# Exploring a minibinder interface with a Pseudomonas DUF7693 protein

Our target is the DUF7693 domain-containing protein from Pseudomonas.

Target sequence: MTALLTARDVCQRLREAALGVLMFNRSETPADTGLVAVDIEGWRLLLDVEGGRLHHCEQCRCPDGREWHFNSRYGTDPVNLLSTWELAQIENLLKH

Starting minibinder sequence: MSEEEIRALAERDARSLADYVRYAATHYGESKEDIIERIFRRMREVGADPRYVEYVYRILRSLL

Co-folded model of the target and the binder:
């Protein structure tokens, strides 16, 4: 069974955090890879953040085990699907 | 930012937000009107440019 998330699913979860509908929690311990681990009410995302700017989402895992993984060659980045306003809200949340 | 740039940005962003409104209405059982109200309340709370907010609102309503 293919239990994969789509880029659109990941985008919608980020939108709900940007709109303040879901709680956005940044990990206090940065990952060794430079990715920032965040939790959006059980959905675990690894975000590529540098200088306060969100560049892409590397992966996402929801509580039911479905996963999404960035493919720089062939994939759509969920971050690129966000409105500029939604992106700015996520970047503001990441400042903590 | 020029008026043309704000309008172009609002057109792009309204399409993205319309996609969210349709998604949320389908998956969470909220009315589209309630979702729209929550979006614009949030925009006002965070101090979004009033011209941007007005353009986004008009375009979003036309898409839905």
């Amino acid at each position: 069974m293919t239990a994969l998330l789509t880029a659109r699913d990941v985008c919608q979860r980020l939108r709900e955090a940007a709109l303040g509908v879901l709680m956005f929690n940044r990990s206090e311990t940065p990952a060794d890879t430079g990715l920032v681990a965040v939790d959006i009410e059980g959905w675990r995302l690894l975000l590529d953040v540098e200088g306060g700017r969100l560049h892409h989402c590397e992966q996402c895992r929801c509580p039911d085990g479905r996963e999404w993984h960035f493919n720089s060659r062939y994939g759509t980045d969920p971050v690129n699907l966000l409105s500029t306003w939604e992106l700015a809200q996520i970047e503001n949340l990441l400042k903590h | 930012m020029s008026e043309e740039e704000i309008r172009a940005l609002a057109e792009r962003d309204a399409r993205s937000l319309a996609d969210y409104v349709r998604y949320a209405a389908t998956h969470y059982g909220e009315s589209k009107e309630d979702i729209i109200e929550r979006i614009f309340r949030r925009m006002r709370e965070v101090g979004a440019d009033p011209r941007y907010v007005e353009y986004v609102y008009r375009i979003l309503r036309s898409l839905l």

Every structure and outcome here is a computed prediction, and none has been checked by experiment.

## Around the target's Gln12 and Leu19

Let's begin with Y20R+Y52M, under which interaction with the target is predicted to be disfavoured. In the starting design, Tyr20 on the binder's first helix lies against the target's Arg15, Glu16 and Leu19, while Tyr52 on its third helix rests on the target's Trp85. The variant has no reliable pose, so we cannot say what the new side chains touch. Losing two aromatic surfaces may explain the result, but we cannot divide the blame. The starting design remains the running best.

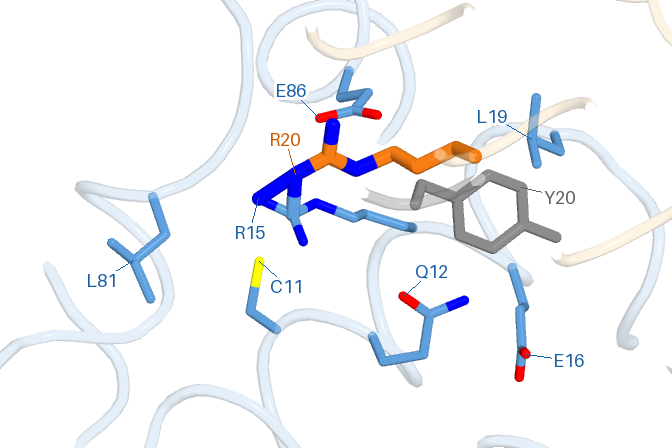
Y20R, with the old side chain in gray, the new one in orange, and target residues including Arg15, Glu16 and Leu19 in blue. These views use one predicted model apiece and draw its polar contacts as dashes; the text follows the consensus of the predictions, so the two can differ.

As for Y23S, predicted binding suffers. The binder's Tyr23, one turn along from Tyr20, leans on the target's Gln12, and with serine there the complex cannot be placed with confidence. Serine keeps a hydroxyl group but gives up the ring, so it is probably too short to cover that glutamine.

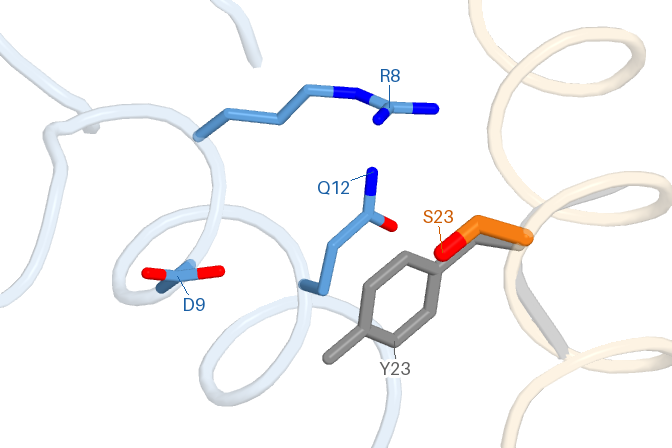
Y23S laid onto the earlier design's pose, beside the target's Arg8, Asp9 and Gln12.

Our calculations indicate that I39P disfavours complex formation. Ile39, on the binder's second helix, makes a hydrophobic contact with the target's Leu19, whereas the variant's position on the target is uncertain. Proline lacks the backbone amide hydrogen that a helix uses for its hydrogen bonds, so it may distort the helix as well as change the contact.

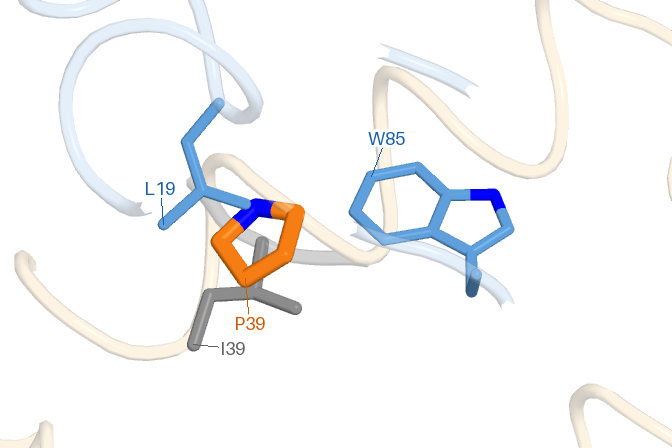
I39P superimposed on the earlier design's pose, with the target's Leu19 and Trp85.

## Around the target's Trp85

The bottom line on V46S is greatly improved predicted binding. Val46, on the binder's second helix, simply sits against the target's Trp85, but serine makes a hydrogen bond to it. Nearby, the binder's Arg42 gains a hydrogen bond to the backbone of the target's Leu19. We tend to think of tryptophan as greasy, yet its ring carries an NH group, and a small polar neighbour may suit it well. This variant becomes the running best, and we carry Ser46 forward.

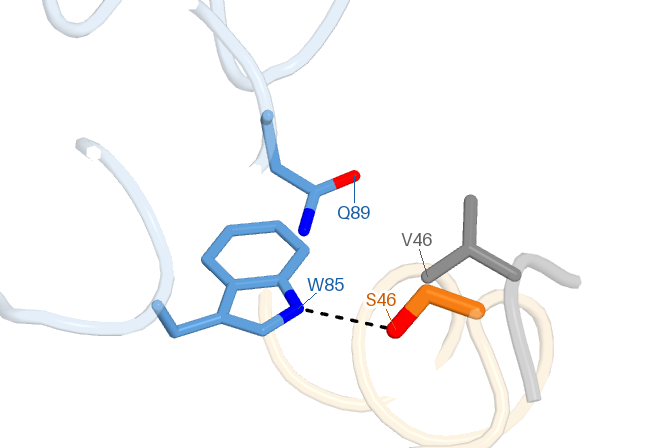
V46S beside the target's Trp85 and Gln89.

Under Y23M+M43E, interaction with the target is expected to be strongly disfavoured. The binder's Tyr23 normally meets the target's Gln12, and its Met43, on the second helix, meets the target's Trp85. No dependable pose emerges after the change. A carboxylate would plausibly be costly to bury against tryptophan, but the tyrosine ring disappears too, so either mutation could be responsible.

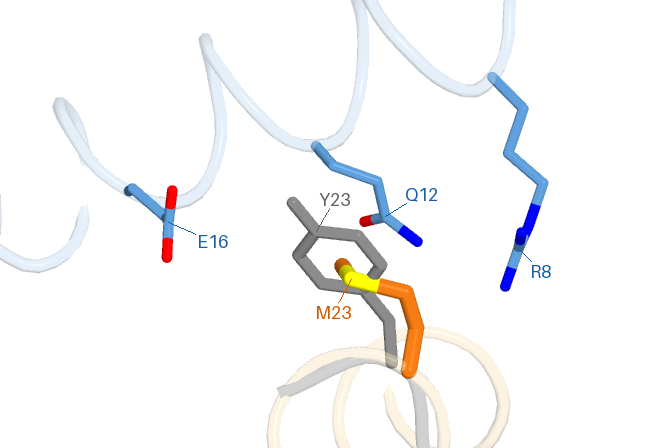
Y23M laid onto the earlier design's pose, near the target's Arg8, Gln12 and Glu16.

When it comes to M43I, modelled binding suffers. Isoleucine touches the target's Trp85 just as the binder's methionine does, and the binder's Ser46 even adds a packing contact with that tryptophan. The contacts do not explain this loss. We keep Met43.

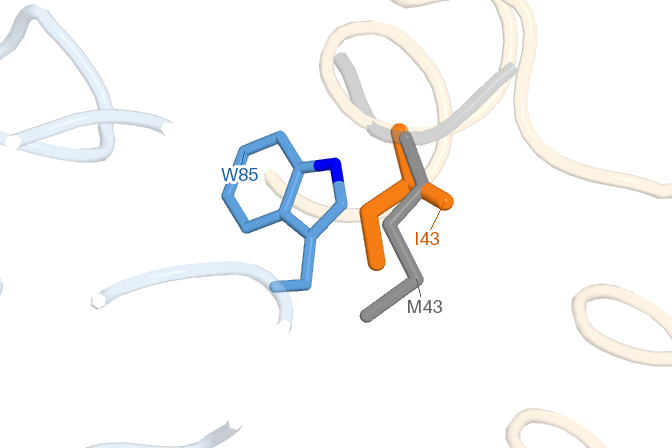
M43I next to the target's Trp85.

## Around the target's Ser83 and Thr84

Our calculations indicate that D13H strongly disfavours complex formation. Asp13, on the binder's first helix, nestles against the target's Ser83 and Thr84, and hydrogen bonds to both the backbone and the side chain of that threonine. Here a target loop leads into a helix, the kind of site where exposed backbone NH groups welcome a carboxylate. Histidine yields no trustworthy pose, perhaps because its bulkier, mostly neutral ring cannot reproduce the arrangement.

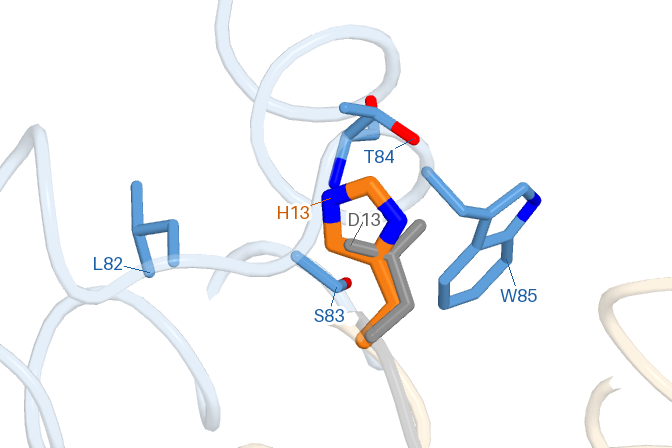
D13H placed on the earlier design's pose, with the target's Leu82, Ser83, Thr84 and Trp85.

The verdict on D13E is much poorer predicted binding. In place of aspartate's well-defined hydrogen bonds to the target's Thr84, we again get an uncertain complex. Notice that glutamate keeps the negative charge and adds just one methylene group. We can infer that charge alone is insufficient at this binder position, and that reach and geometry matter.

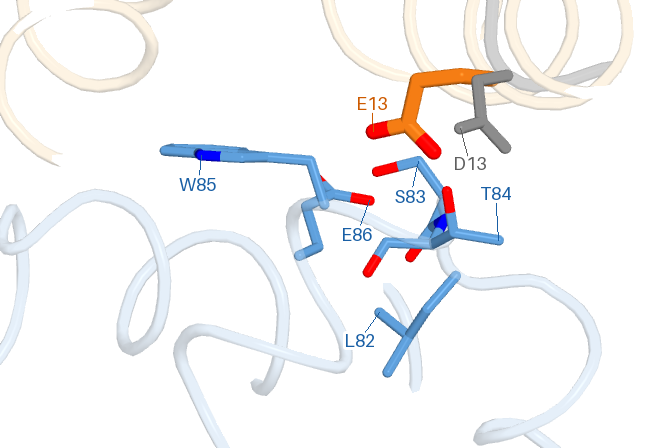
D13E overlaid on the earlier design's pose, alongside the target's Leu82 through Glu86.

## The rim near the target's Glu16 and Val21

Under H27K+R38M, interaction with the target is predicted to be favoured. His27, on the binder's first helix, has no lasting target contact, whereas lysine forms a salt bridge with the target's Glu16, although it also approaches the target's positively charged Arg13. On the binder's second helix, Arg38 only grazes the target's Val21, while methionine settles against both that valine and the target's Leu19. The binder's Leu17 also picks up a contact with the target's Ser83.

Both mutations make chemical sense, one pairing opposite charges and the other matching hydrophobic surfaces, but neither is tested alone. Together they join Ser46 in the new running best.

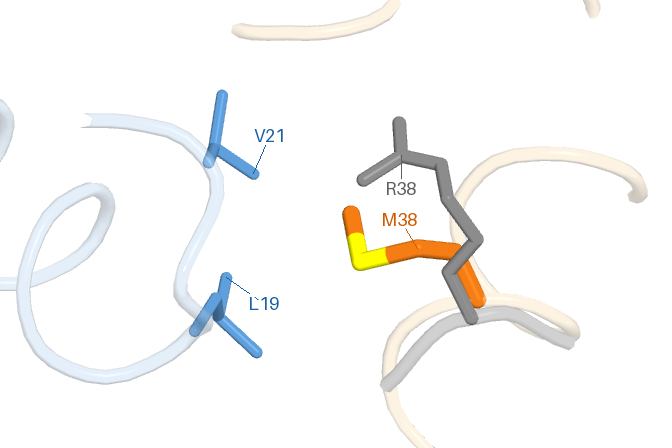
R38M beside the target's Leu19 and Val21.

On the matter of D34A, computed binding is essentially unaffected. Neither aspartate nor alanine makes a persistent target contact from this spot on the binder's second helix, so its charge seems to matter little. We leave the running best as it is.

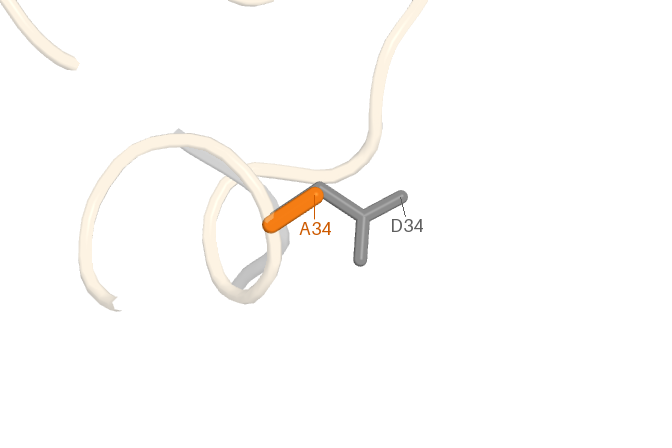
D34A, with no target residue near enough to be drawn.

## The target's Trp85, Arg15 and nearby loop

Our calculations indicate that M43I+I59S is roughly neutral toward complex formation. Binder position 43 stays against the target's Trp85, and position 59, on the binder's third helix, has no steady contact before or after. Remember that M43I alone costs something in the earlier background. The contacts do not tell us why this combination escapes that cost, and neither mutation is kept.

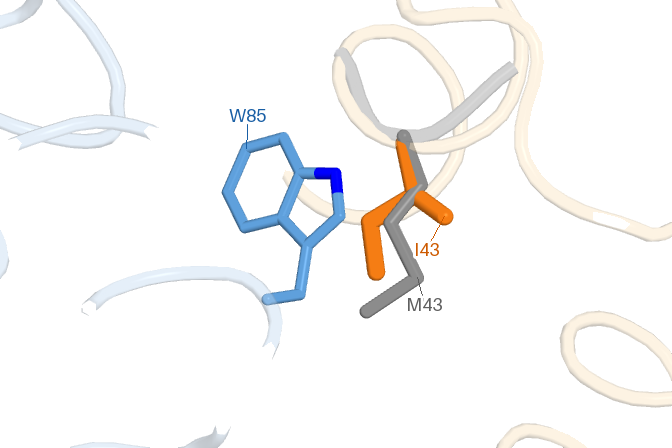
M43I shown with the target's Trp85.

The bottom line on S16A+M43I is little change in predicted binding. Ser16, on the binder's first helix, uses its hydroxyl to hydrogen bond with the target's Arg15 and the backbone of the target's Leu81 and Ser83. Alanine loses those bonds, but keeps its own backbone bond to Arg15 and its packing against Ser83. The binder's Ile43 still meets the target's Trp85. Elsewhere, the binder's Asp19 gains a salt bridge to the target's Arg15, and its Leu17 loses touch with the target's Ser83. We keep neither mutation.

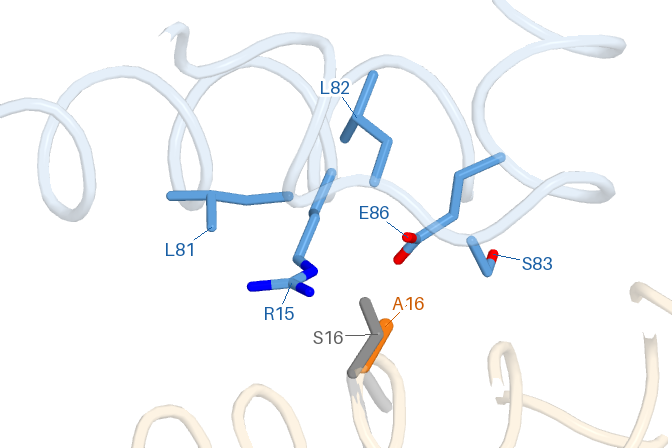
S16A among the target's Arg15, Leu81, Leu82, Ser83 and Glu86.

With S16A alone, interaction with the target is expected to be about the same. The same hydroxyl bonds disappear, and the binder's Asp19 and Leu17 show the same gain and loss. How can hydrogen bonds be so dispensable? A hydroxyl must give up water to form them, so their net worth may be small, and alanine is very comfortable in a helix. The running best retains serine.

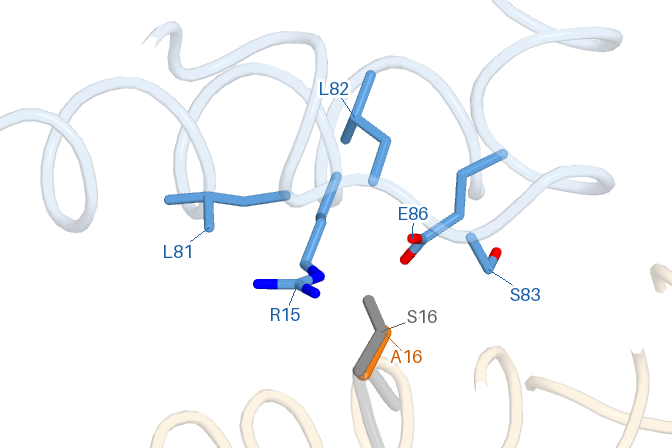
S16A with nearby target residues, including Arg15, Leu81 and Ser83.

Turning to S16A+E30V, modelled binding is largely unaffected. Alanine again sheds the hydroxyl bonds, and the binder's Asp19 again pairs with the target's Arg15. Position 30 lies in a binder loop, where neither glutamate nor valine engages the target steadily, which probably explains its tolerance. Nothing is carried forward.

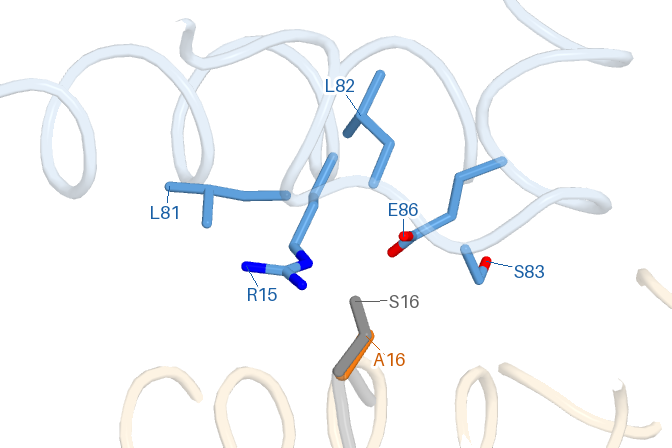
S16A near the target's Arg15 and its stretch from Leu81 to Ser83.

Our calculations indicate that S16A+F40I makes little difference to complex formation. Position 40, on the binder's second helix, has no stable target contact as either residue, and the binder's Ala16 keeps the same reduced set of contacts. The binder's Arg12 loses its hydrogen bond to the backbone of the target's Leu82, and its Leu17 leaves the target's Ser83. This time the extra salt bridge does not appear, suggesting that alanine is tolerated without it. The running best stands.

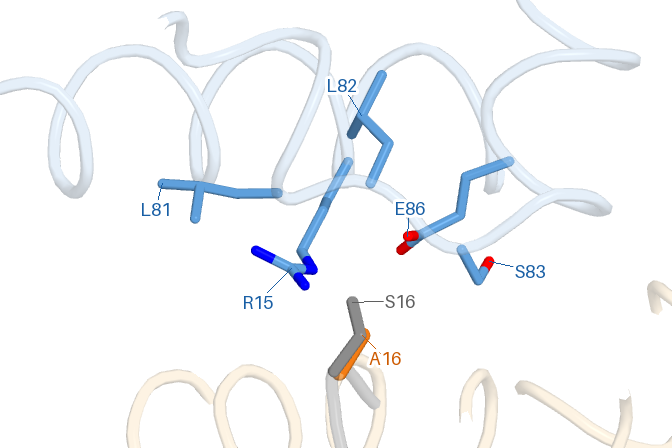
S16A in the neighbourhood of the target's Arg15, Leu82 and Ser83.

## The target surface facing the binder's first helix

The verdict on D13N+D19Q is much poorer predicted binding. In the running best, the binder's Asp13 hydrogen bonds to the target's Thr84, while its Asp19 forms a salt bridge with the target's Arg8 and a hydrogen bond with the target's Gln12. With both carboxylates replaced by neutral amides, no convincing pose remains. Asparagine preserves aspartate's size, so lost charge is a reasonable suspect, though we cannot separate the two positions.

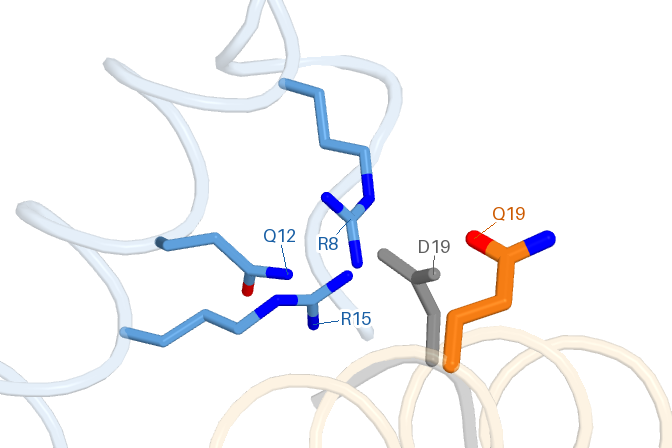
D19Q laid onto the earlier design's pose, facing the target's Arg8, Gln12 and Arg15.

Under S16W+Y23W, interaction with the target is predicted to be strongly disfavoured. The binder's Trp16 keeps the backbone bond to the target's Arg15, but trades serine's other contacts for packing against the target's Asn80, Leu81 and Leu82. The binder's Trp23 touches the target's Glu16 as well as Gln12.

Now look at what the binder loses elsewhere: its Arg12 no longer bonds to the target's Leu82, its Leu17 leaves the target's Glu86, and its Lys27 gives up the salt bridge with the target's Glu16. Since alanine is tolerated at binder position 16, the missing hydroxyl is an unlikely cause. More plausibly, one or both large rings push the helix out of place. We discard both mutations.

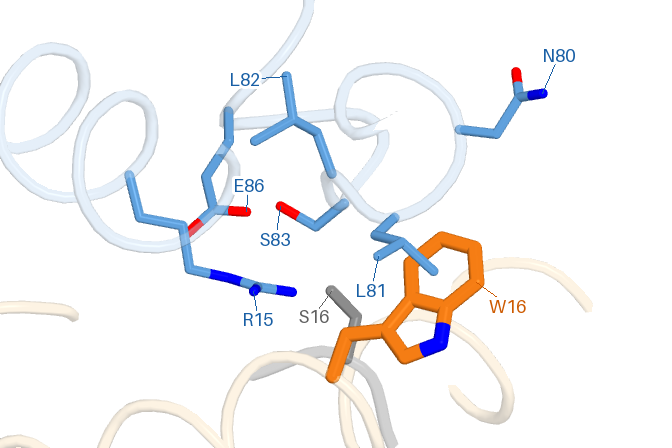
S16W beside target residues including Arg15, Asn80, Leu81 and Leu82.

## The interface as a whole

The best design overall carries V46S+H27K+R38M. It has a confidently modelled interface and is predicted to bind far better than the starting design.

Final sequence: MSEEEIRALAERDARSLADYVRYAATKYGESKEDIIEMIFRRMRESGADPRYVEYVYRILRSLL

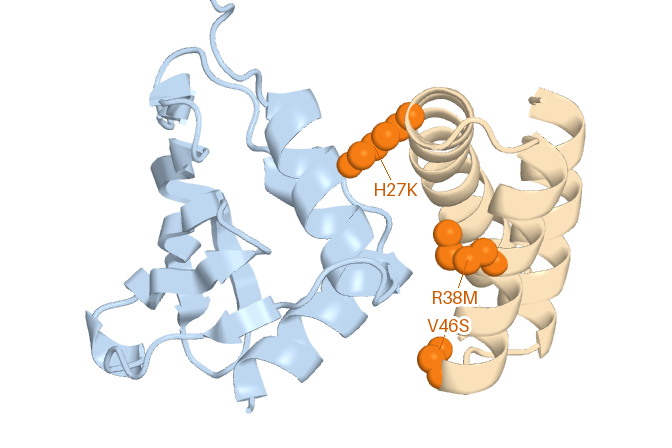
The whole final complex, with the target in pale blue, the binder in pale orange, and the side chains changed by V46S+H27K+R38M as orange spheres.

So what does this target want from a binder? On the binder's first helix, the predictions favour a short carboxylate, Asp13, at the target's Thr84, and a tyrosine, Tyr23, over the target's Gln12. Paired mutations also support the binder's aromatic Tyr20, its acidic Asp19 facing the target's Arg8, and its basic Lys27 facing the target's Glu16, though none is isolated. Binder position 16 does about equally well with serine or alanine, both small.

On the binder's second helix, the predictions favour hydrophobic side chains, Met38 and Ile39, around the target's Leu19. At the target's Trp85 they favour packing from the binder's Met43 and Tyr52 together with a small hydrogen-bonding residue, Ser46, which brings the largest predicted gain.

They argue against lengthening or enlarging the binder's Asp13, shrinking its Tyr23 to serine, and putting proline at position 39. Less certainly, because the mutations come in pairs, they warn against neutralising the binder's two interface aspartates, placing a charge at position 43, and crowding the first helix with tryptophans.